# A nanobody against a bacterial MmcQ/YjbR family protein

This site on a bacterial MmcQ/YjbR family DNA-binding protein sets greasy side chains among flexible lysines. A binder has to cover the former without stranding charges away from water. All structures and binding outcomes here are computed, not measured.

Target: MKKPIAFSFVLDELFSIHPTVKPMFGCHAIYHGEKIVLITRNKPEHAYDNGVWVATTPEHHDSLKSEFPSLRSINLFGSKETAWQNIPAEADDFEEAVLKACAHICKGDKRIGKIPKAKKRKKS

Starting nanobody: QVQLQESGGGLVQPGGSLRLSCAASGTLSDIILMGWYRQAPGKERELVASIFAYGSADYAESVEGRFTISRDNVKNTLYLQMNSLKPEDTAMYYCRDILEDSWGQGTQVTVSS

Structure prediction before any mutation:
């Protein structure tokens, strides 16, 4: 059975970049071109990790945290530092923070988004 | 890029069981989200089961209760235990590093009497 897209209002906010969506059981990966920018998740299991996961890199976590105070690591990914940070669904500022992140994406914020390794082309 | 190789497919009778394996060339514990997909003739690939690094698993409704995905980070192997197999489970089965979009070559499962 197909599940609805969690926090689907992000697609409206990203309209100008023509986002594409790939479903993943209770999660939906949102792309700008070949870059994955967000994953949305809203499931009863592991609810601590529900929210909007922002694709980034460890170098940008501090600057993003200063703009998005509720950002936190994703427990489902284990104890390792990863490229992803969650805007949690339980945060008091959840919707405001997600709208701000979408605005950054639409403006081409280089801290957000990554190309999957299999799709990267080798440079000379 | 992680290299993935499936094995364990074959011919089995309805009601039977198979265990598929997916060997990863890298460190499986570094792979955030792994999945098994299947593609029946004339159909698109569909996600059957997925598992996060910390072991949380999800399943398609058509296989829930019959299939179990698991990972062995010591052996760098992802598994799909398939029980109570039905003819509609007949497909080519692929493992995938979902977030990095890496696919294996596939292993055939055929369920027929």
């Amino acid at each position: 059975m197909k599940k609805p897209i969690a926090f689907s209002f992000v697609l409206d906010e990203l309209f100008s970049i023509h986002p594409t969506v790939k479903p993943m059981f209770g999660c939906h990966a949102i792309y700008h071109g070949e870059k994955i920018v967000l994953i949305t998740r809203n499931k009863p299991e592991h609810a601590y990790d529900n929210g909007v996961w922002v694709a980034t890199t460890p170098e940008h976590h501090d600057s993003l945290k200063s703009e998005f105070p509720s950002l936190r690591s994703i427990n489902l990914f284990g104890s390792k530092e990863t490229a992803w940070q969650n805007i949690p669904a339980e945060a008091d500022d959840f919707e405001e923070a997600v709208l701000k992140a979408c605005a950054h994406i639409c403006k081409g914020d280089k801290r957000i988004g990554k190309i999957p390794k299999a799709k990267k082309r080798k440079k000379s | 890029q992680v290299q993935l190789q499936e094995s364990g497919g074959g011919l089995v009778q309805p009601g039977g069981s198979l265990r598929l394996s997916c060997a990863a060339s890298g460190t499986l514990s570094d792979i955030i989200l792994m999945g098994w997909y299947r593609q029946a003739p004339g159909k698109e690939r569909e996600l059957v089961a997925s598992i996060f690094a910390y072991g949380s698993a999800d399943y398609a409704e058509s296989v829930e209760g019959r299939f179990t995905i698991s990972r062995d980070n010591v052996k760098n192997t992802l598994y799909l235990q398939m029980n109570s197999l039905k003819p509609e489970d007949t497909a080519m089965y692929y493992c995938r590093d979902i977030l990095e979009d890496s696919w294996g070559q596939g292993t055939q499962v055929t369920v027929s009497s």

Numbering is sequential along each chain, not by an antibody scheme. Residues belong to the binder unless marked as the target's. Each mutant is built on the incumbent, the best design so far.

## CDR2, CDR3 and their flanks

Given S56H and L99I, the mutant is expected to bind far more weakly than the starting design. Originally, S56 grazes target H46 and L76, while L99 rests against target M24 and I39. The mutant cannot be placed reliably, so neither mutation can be singled out.

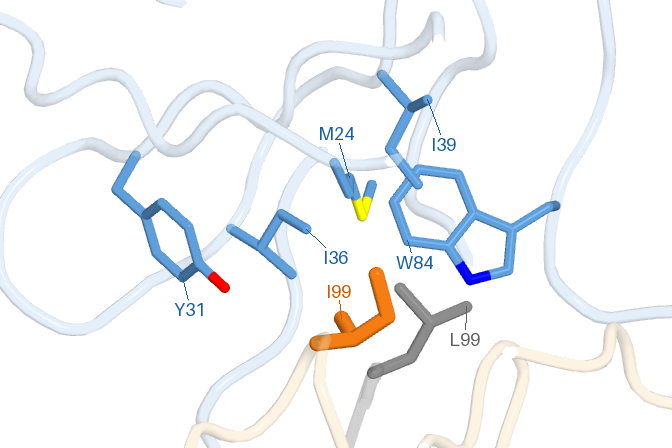
L99I near target M24, Y31 and I39, with the old side chain gray, the new one orange and target residues blue. Throughout, dashed lines are the polar contacts of just the one model drawn; a bond that most other predictions lack is treated as absent in the text.

With D101Y, predicted affinity falls. In CDR3, D101 forms a salt bridge with target K119, whereas tyrosine lies against target P116. The new nonpolar contact apparently does not repay the lost charge pair.

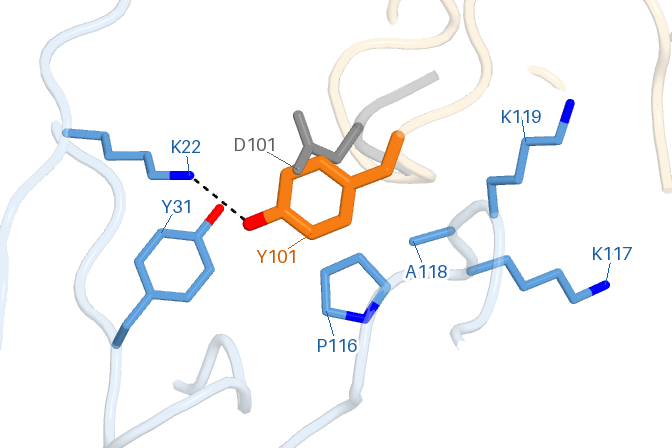
D101Y near target P116 and K119.

Modelled affinity after Y54T is improved, making this the incumbent. The CDR2 tyrosine touches target L76 and G78, with a hydrogen bond between its backbone and that of L76. Threonine also touches L76 and bonds to its backbone, although L33 loses contact with target M24. A compact polar residue may fit this edge better.

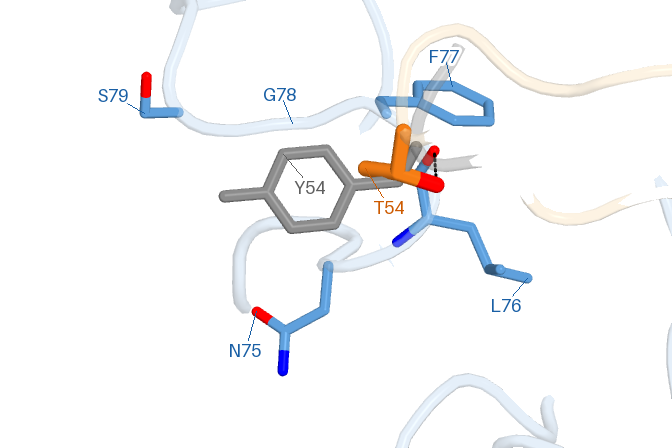
Y54T beside target L76, F77 and G78.

For predicted binding, D30S with D58N is strongly detrimental. D30 loses its salt bridge to target K80, and serine finds no lasting partner. N58 stays against target F25 but reduces the salt bridge with target K43 to a hydrogen bond. Removing both charges probably weakens attraction to this basic surface.

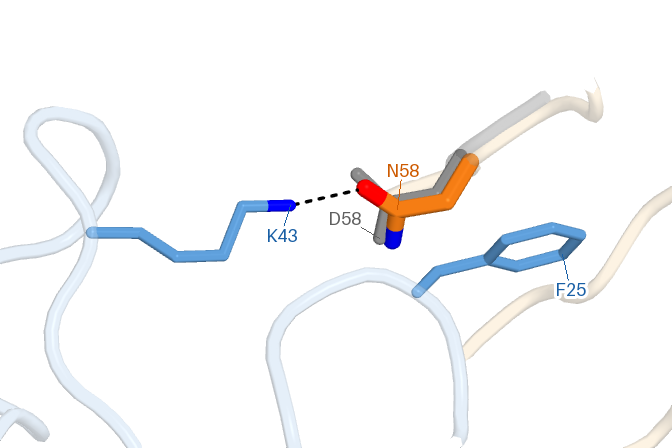
D58N beside target F25 and K43.

## Around the target's L76–F77 and lysine-rich tail

I32M and T54W together heavily disfavor modelled binding. In the incumbent, I32 meets target F77 and T82 while T54 holds target L76. No dependable complex emerges for the mutant. Tryptophan may crowd the edge, but its effect is inseparable from methionine's.

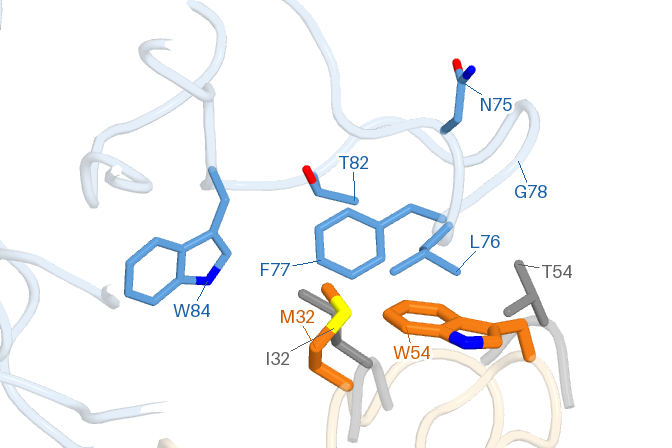
T54W and I32M near target L76, F77 and T82.

Grafting D30F and D101N onto the incumbent greatly loosens its predicted grip. The salt bridges to target K80 and K119 both vanish: F30 only brushes K80, and N101 skims target E34. E100 also loses its hydrogen bond to the backbone of target K117, suggesting a disturbed CDR3.

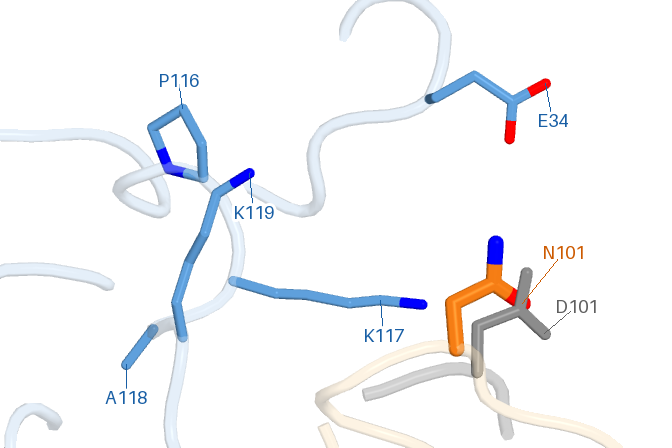
D101N near target E34, K117 and K119.

Given I32L and L33F, the mutant is expected to surpass the incumbent, and it takes over. In CDR1, L32 retains the contacts with target F77 and T82, while F33 settles against target M24, which leucine hardly reached. A53 and L99 also gain contact with F77. The pair plausibly buries the nonpolar patch more fully.

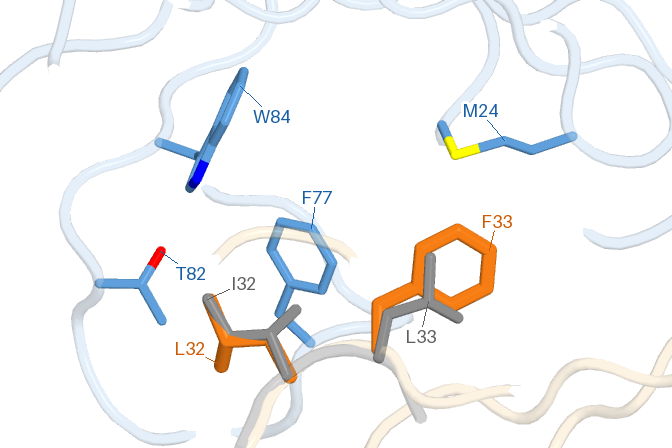
I32L and L33F near target M24, F77 and T82.

With T54D, computed affinity drops sharply. Threonine touches target L76 and bonds to its backbone, but the aspartate mutant has no trustworthy placement. A carboxylate may be costly to strip of water beside leucine, even on a lysine-rich target.

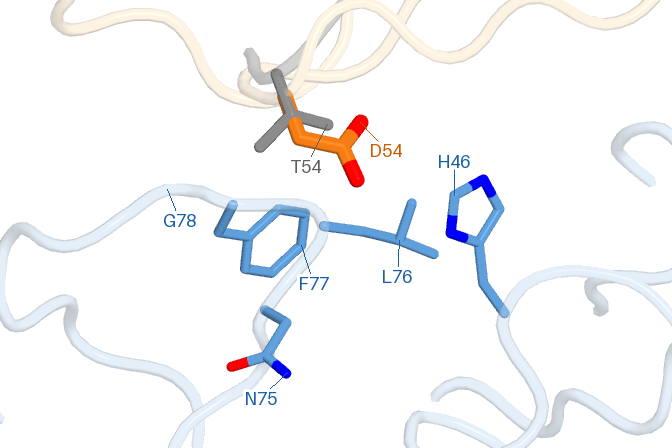
T54D, laid onto the earlier design's pose, near target H46, L76 and F77.

## CDR3 and the rim of the nonpolar patch

Predicted affinity after Y59M and D101F is much reduced. Position 59 stays marginal to target F25. F101 gains contacts with target Y31 and E34 but forfeits the salt bridge to target K119, while E100 loses its salt bridge to target K114 and backbone bond to target A118. The aromatic contacts seem poor compensation.

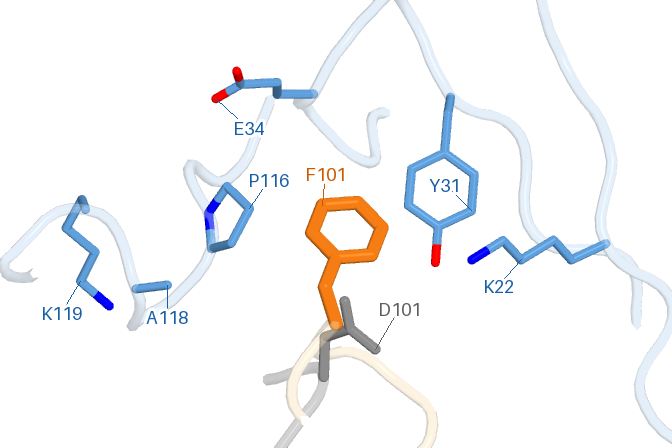
D101F among target Y31, E34, P116 and K119.

For modelled binding, D101I alone is severely detrimental. Isoleucine keeps the contact with target P116 but not with K119, and E100 again loses its backbone bond to target A118. Aspartate probably anchors CDR3 against the target's tail.

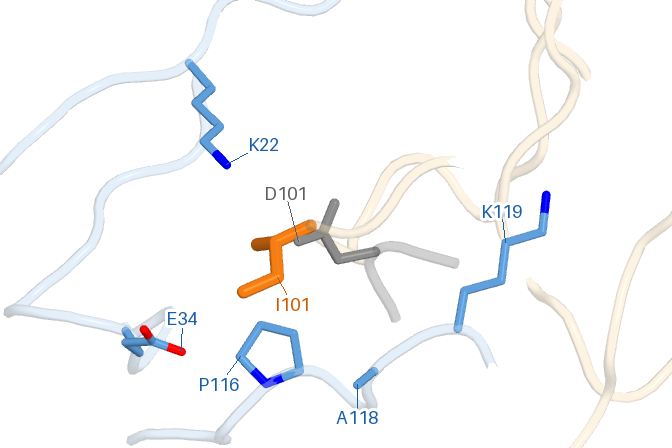
D101I near target P116, A118 and K119.

L32P and Y59M together favor predicted binding and give a new incumbent. P32 keeps target F77 and exchanges T82 for E81, while M59, like tyrosine, scarcely reaches target F25. S29 gains a hydrogen bond to target K80, and I98 meets target M24. A53 now bonds to the backbone of target L76 in place of T54. Proline may stiffen CDR1 in a useful shape, though its contribution is not isolated.

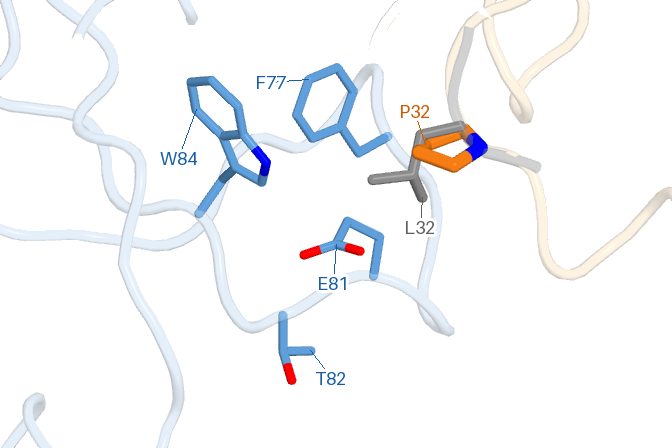
L32P near target F77, E81 and T82.

Grafting on D58K and L99W loosens the modelled grip drastically. In the incumbent, D58 pairs with target K43, and L99 nestles against target F77 and W84. The mutant finds no convincing binding position. Lysine could repel K43, and tryptophan could overfill the space.

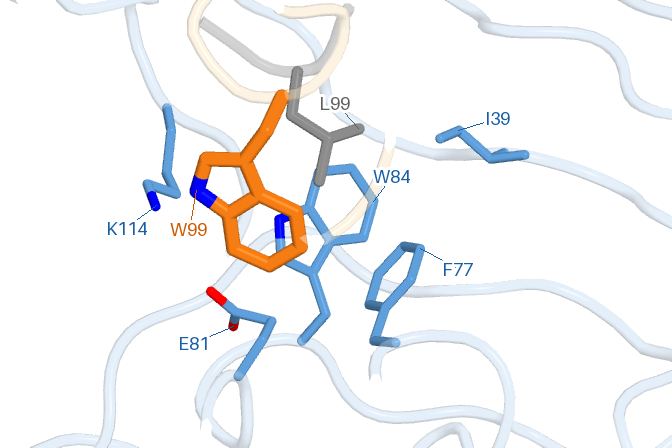
L99W, laid onto the earlier design's pose, near target I39, F77 and W84.

## CDR1 and the central contacts

Given P32E and R96S, the mutant is expected to fall short of the incumbent. E32 keeps target F77 but loses target E81, and S96 gives up a faint contact with target Y31. S29 and D30 both release target K80, and A53 loses its bond to target L76. Repulsion from E81 or a looser CDR1 could be responsible.

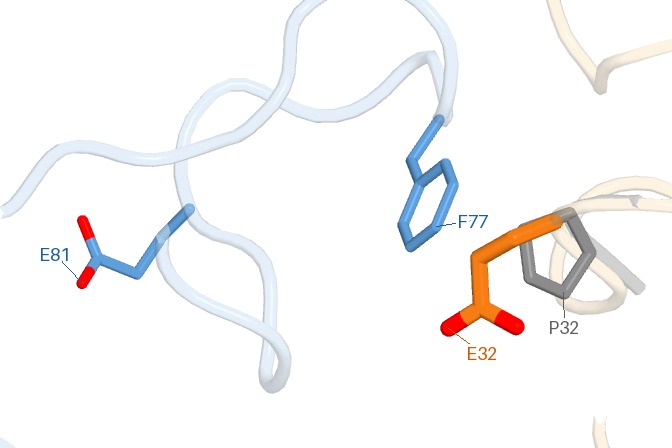
P32E beside target F77 and E81.

With F33P and F52D, predicted affinity falls steeply. F33 covers target M24, and F52 sits among target W53, L76 and F77. With both rings gone, the complex cannot be modelled with confidence. Aspartate is probably ill suited to such greasy surroundings.

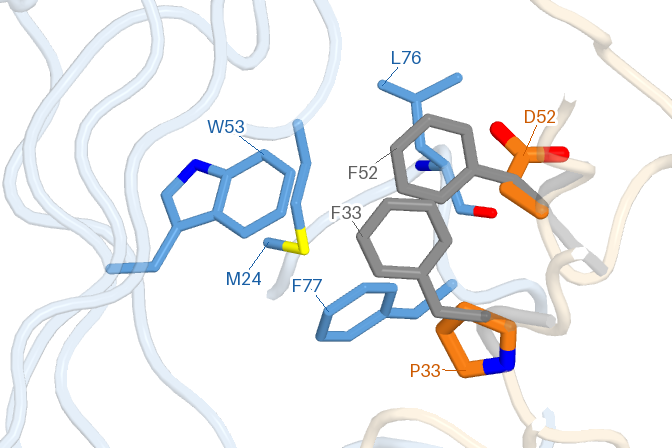
F52D and F33P, laid onto the earlier design's pose, near target M24, W53, L76 and F77.

Computed affinity after D30S and F33Y is essentially unchanged, and the incumbent stays. Y33 covers target M24 as phenylalanine does, while S30 touches target K80 without a salt bridge. That bridge looks dispensable here, which casts suspicion on D58N in the earlier D30S mutant, although the backgrounds differ.

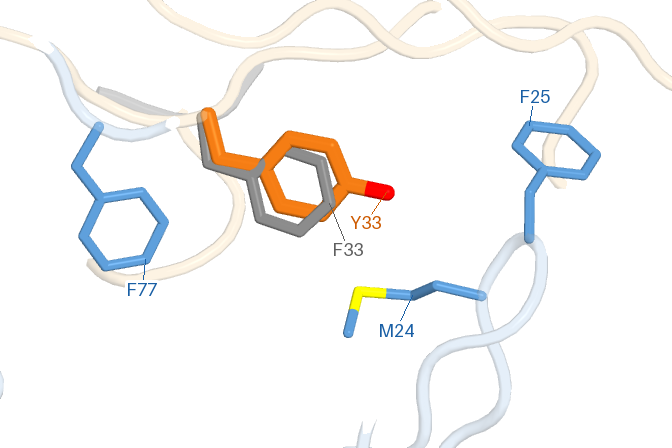
F33Y near target M24, F25 and F77.

For predicted binding, L99D with E100Y is highly detrimental. D99 gains salt bridges to target K114 and K117 and a hydrogen bond to target W84, but leucine's nonpolar contacts with F77 and W84 disappear. Y100 still touches K117 yet loses glutamate's bonds to the target backbone, and the binder shifts. New charge pairs apparently cannot make up for the disrupted fit.

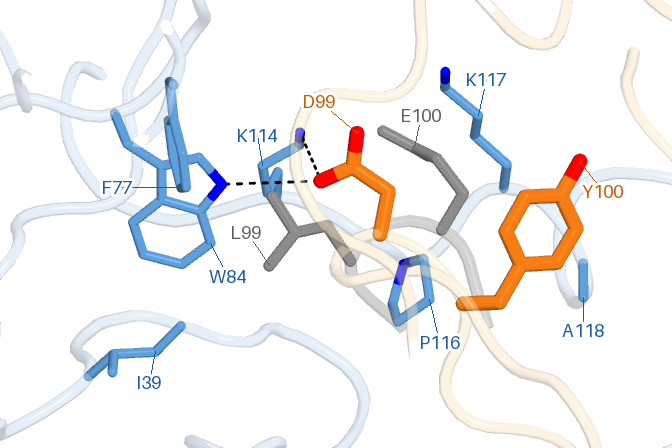
L99D and E100Y near target F77, W84, K114 and K117.

## The edges of CDR1 and CDR2

D30W and S56L have a roughly neutral influence on modelled binding and are not kept. W30 leans on target K80 instead of pairing with its charge, and S29 loses its bond there. L56 trades a hydrogen bond to target H46 for contact with H46 and L76. Nonpolar gains may offset polar losses.

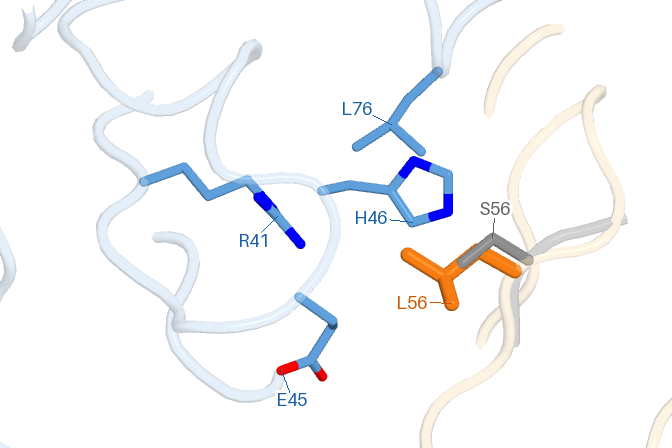
S56L near target H46 and L76.

Grafting on M59Y and D101N loosens the predicted grip. Position 59 remains peripheral to target F25, while N101 keeps target P116 but loses K119. Asparagine is about the size of aspartate, so the missing charge is a likely cause, though the reversion may contribute.

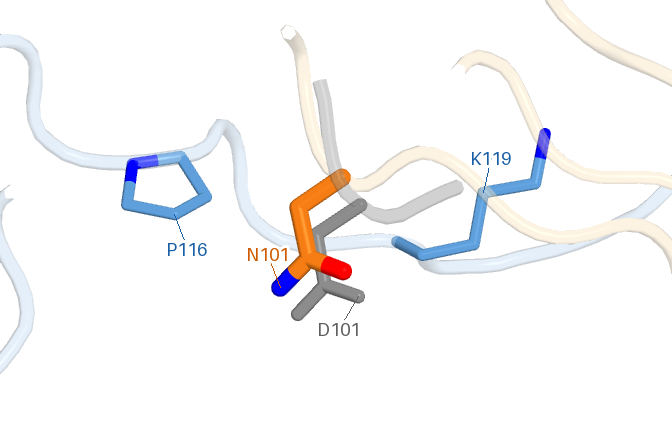
D101N beside target P116 and K119.

Given P32I and S50M, the mutant is expected to bind less well than the incumbent. I32 keeps target F77 but loses target E81, while M50 adds target M24 to serine's contact with F25. The bond to the backbone of target L76 passes from A53 back to T54. These contacts do not clearly explain the decline.

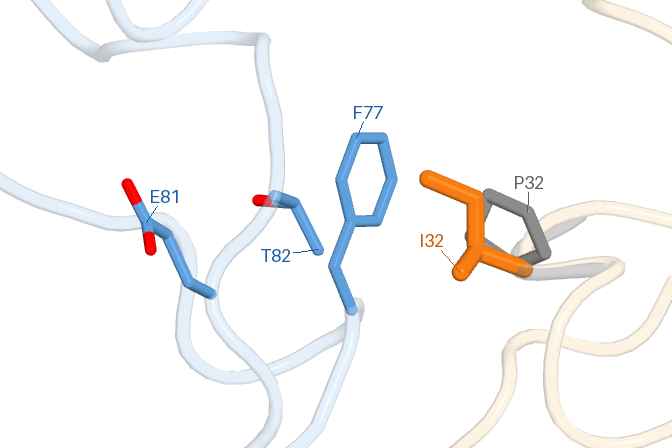
P32I near target F77, E81 and T82.

## What this target wants

The best design overall carries I32P, L33F, Y54T and Y59M. It is predicted, with a confidently modelled interface, to bind far better than the start.

Final nanobody: QVQLQESGGGLVQPGGSLRLSCAASGTLSDIPFMGWYRQAPGKERELVASIFATGSADMAESVEGRFTISRDNVKNTLYLQMNSLKPEDTAMYYCRDILEDSWGQGTQVTVSS

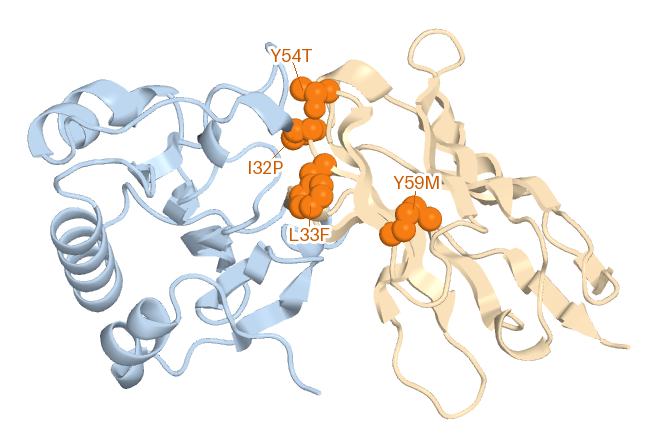
The final complex, with the target pale blue, the binder pale orange and side chains that differ from the start as orange spheres.

The predictions favor a nonpolar center: P32, F52, A53 and L99 around target F77, and an aromatic residue at 33 over target M24. L47, S50 and A60 cover target F25. Beside target L76, they prefer a small, uncharged threonine at 54.

At the rim, they favor selected acids. D101 opposite target K119 has the clearest support, since every mutant replacing it fares worse. D58 opposite target K43, and E100 along the backbone of target K117 and A118, also look worth keeping, though both are changed only in double mutants. Positions 30 and 56 appear more tolerant.

The predictions argue against neutralizing position 101 or putting aspartate at 54. Less directly, they discourage charge at 32, 52 or 99 and tryptophan at 54 or 99. Acids seem to help where they meet a lysine without displacing nonpolar contact.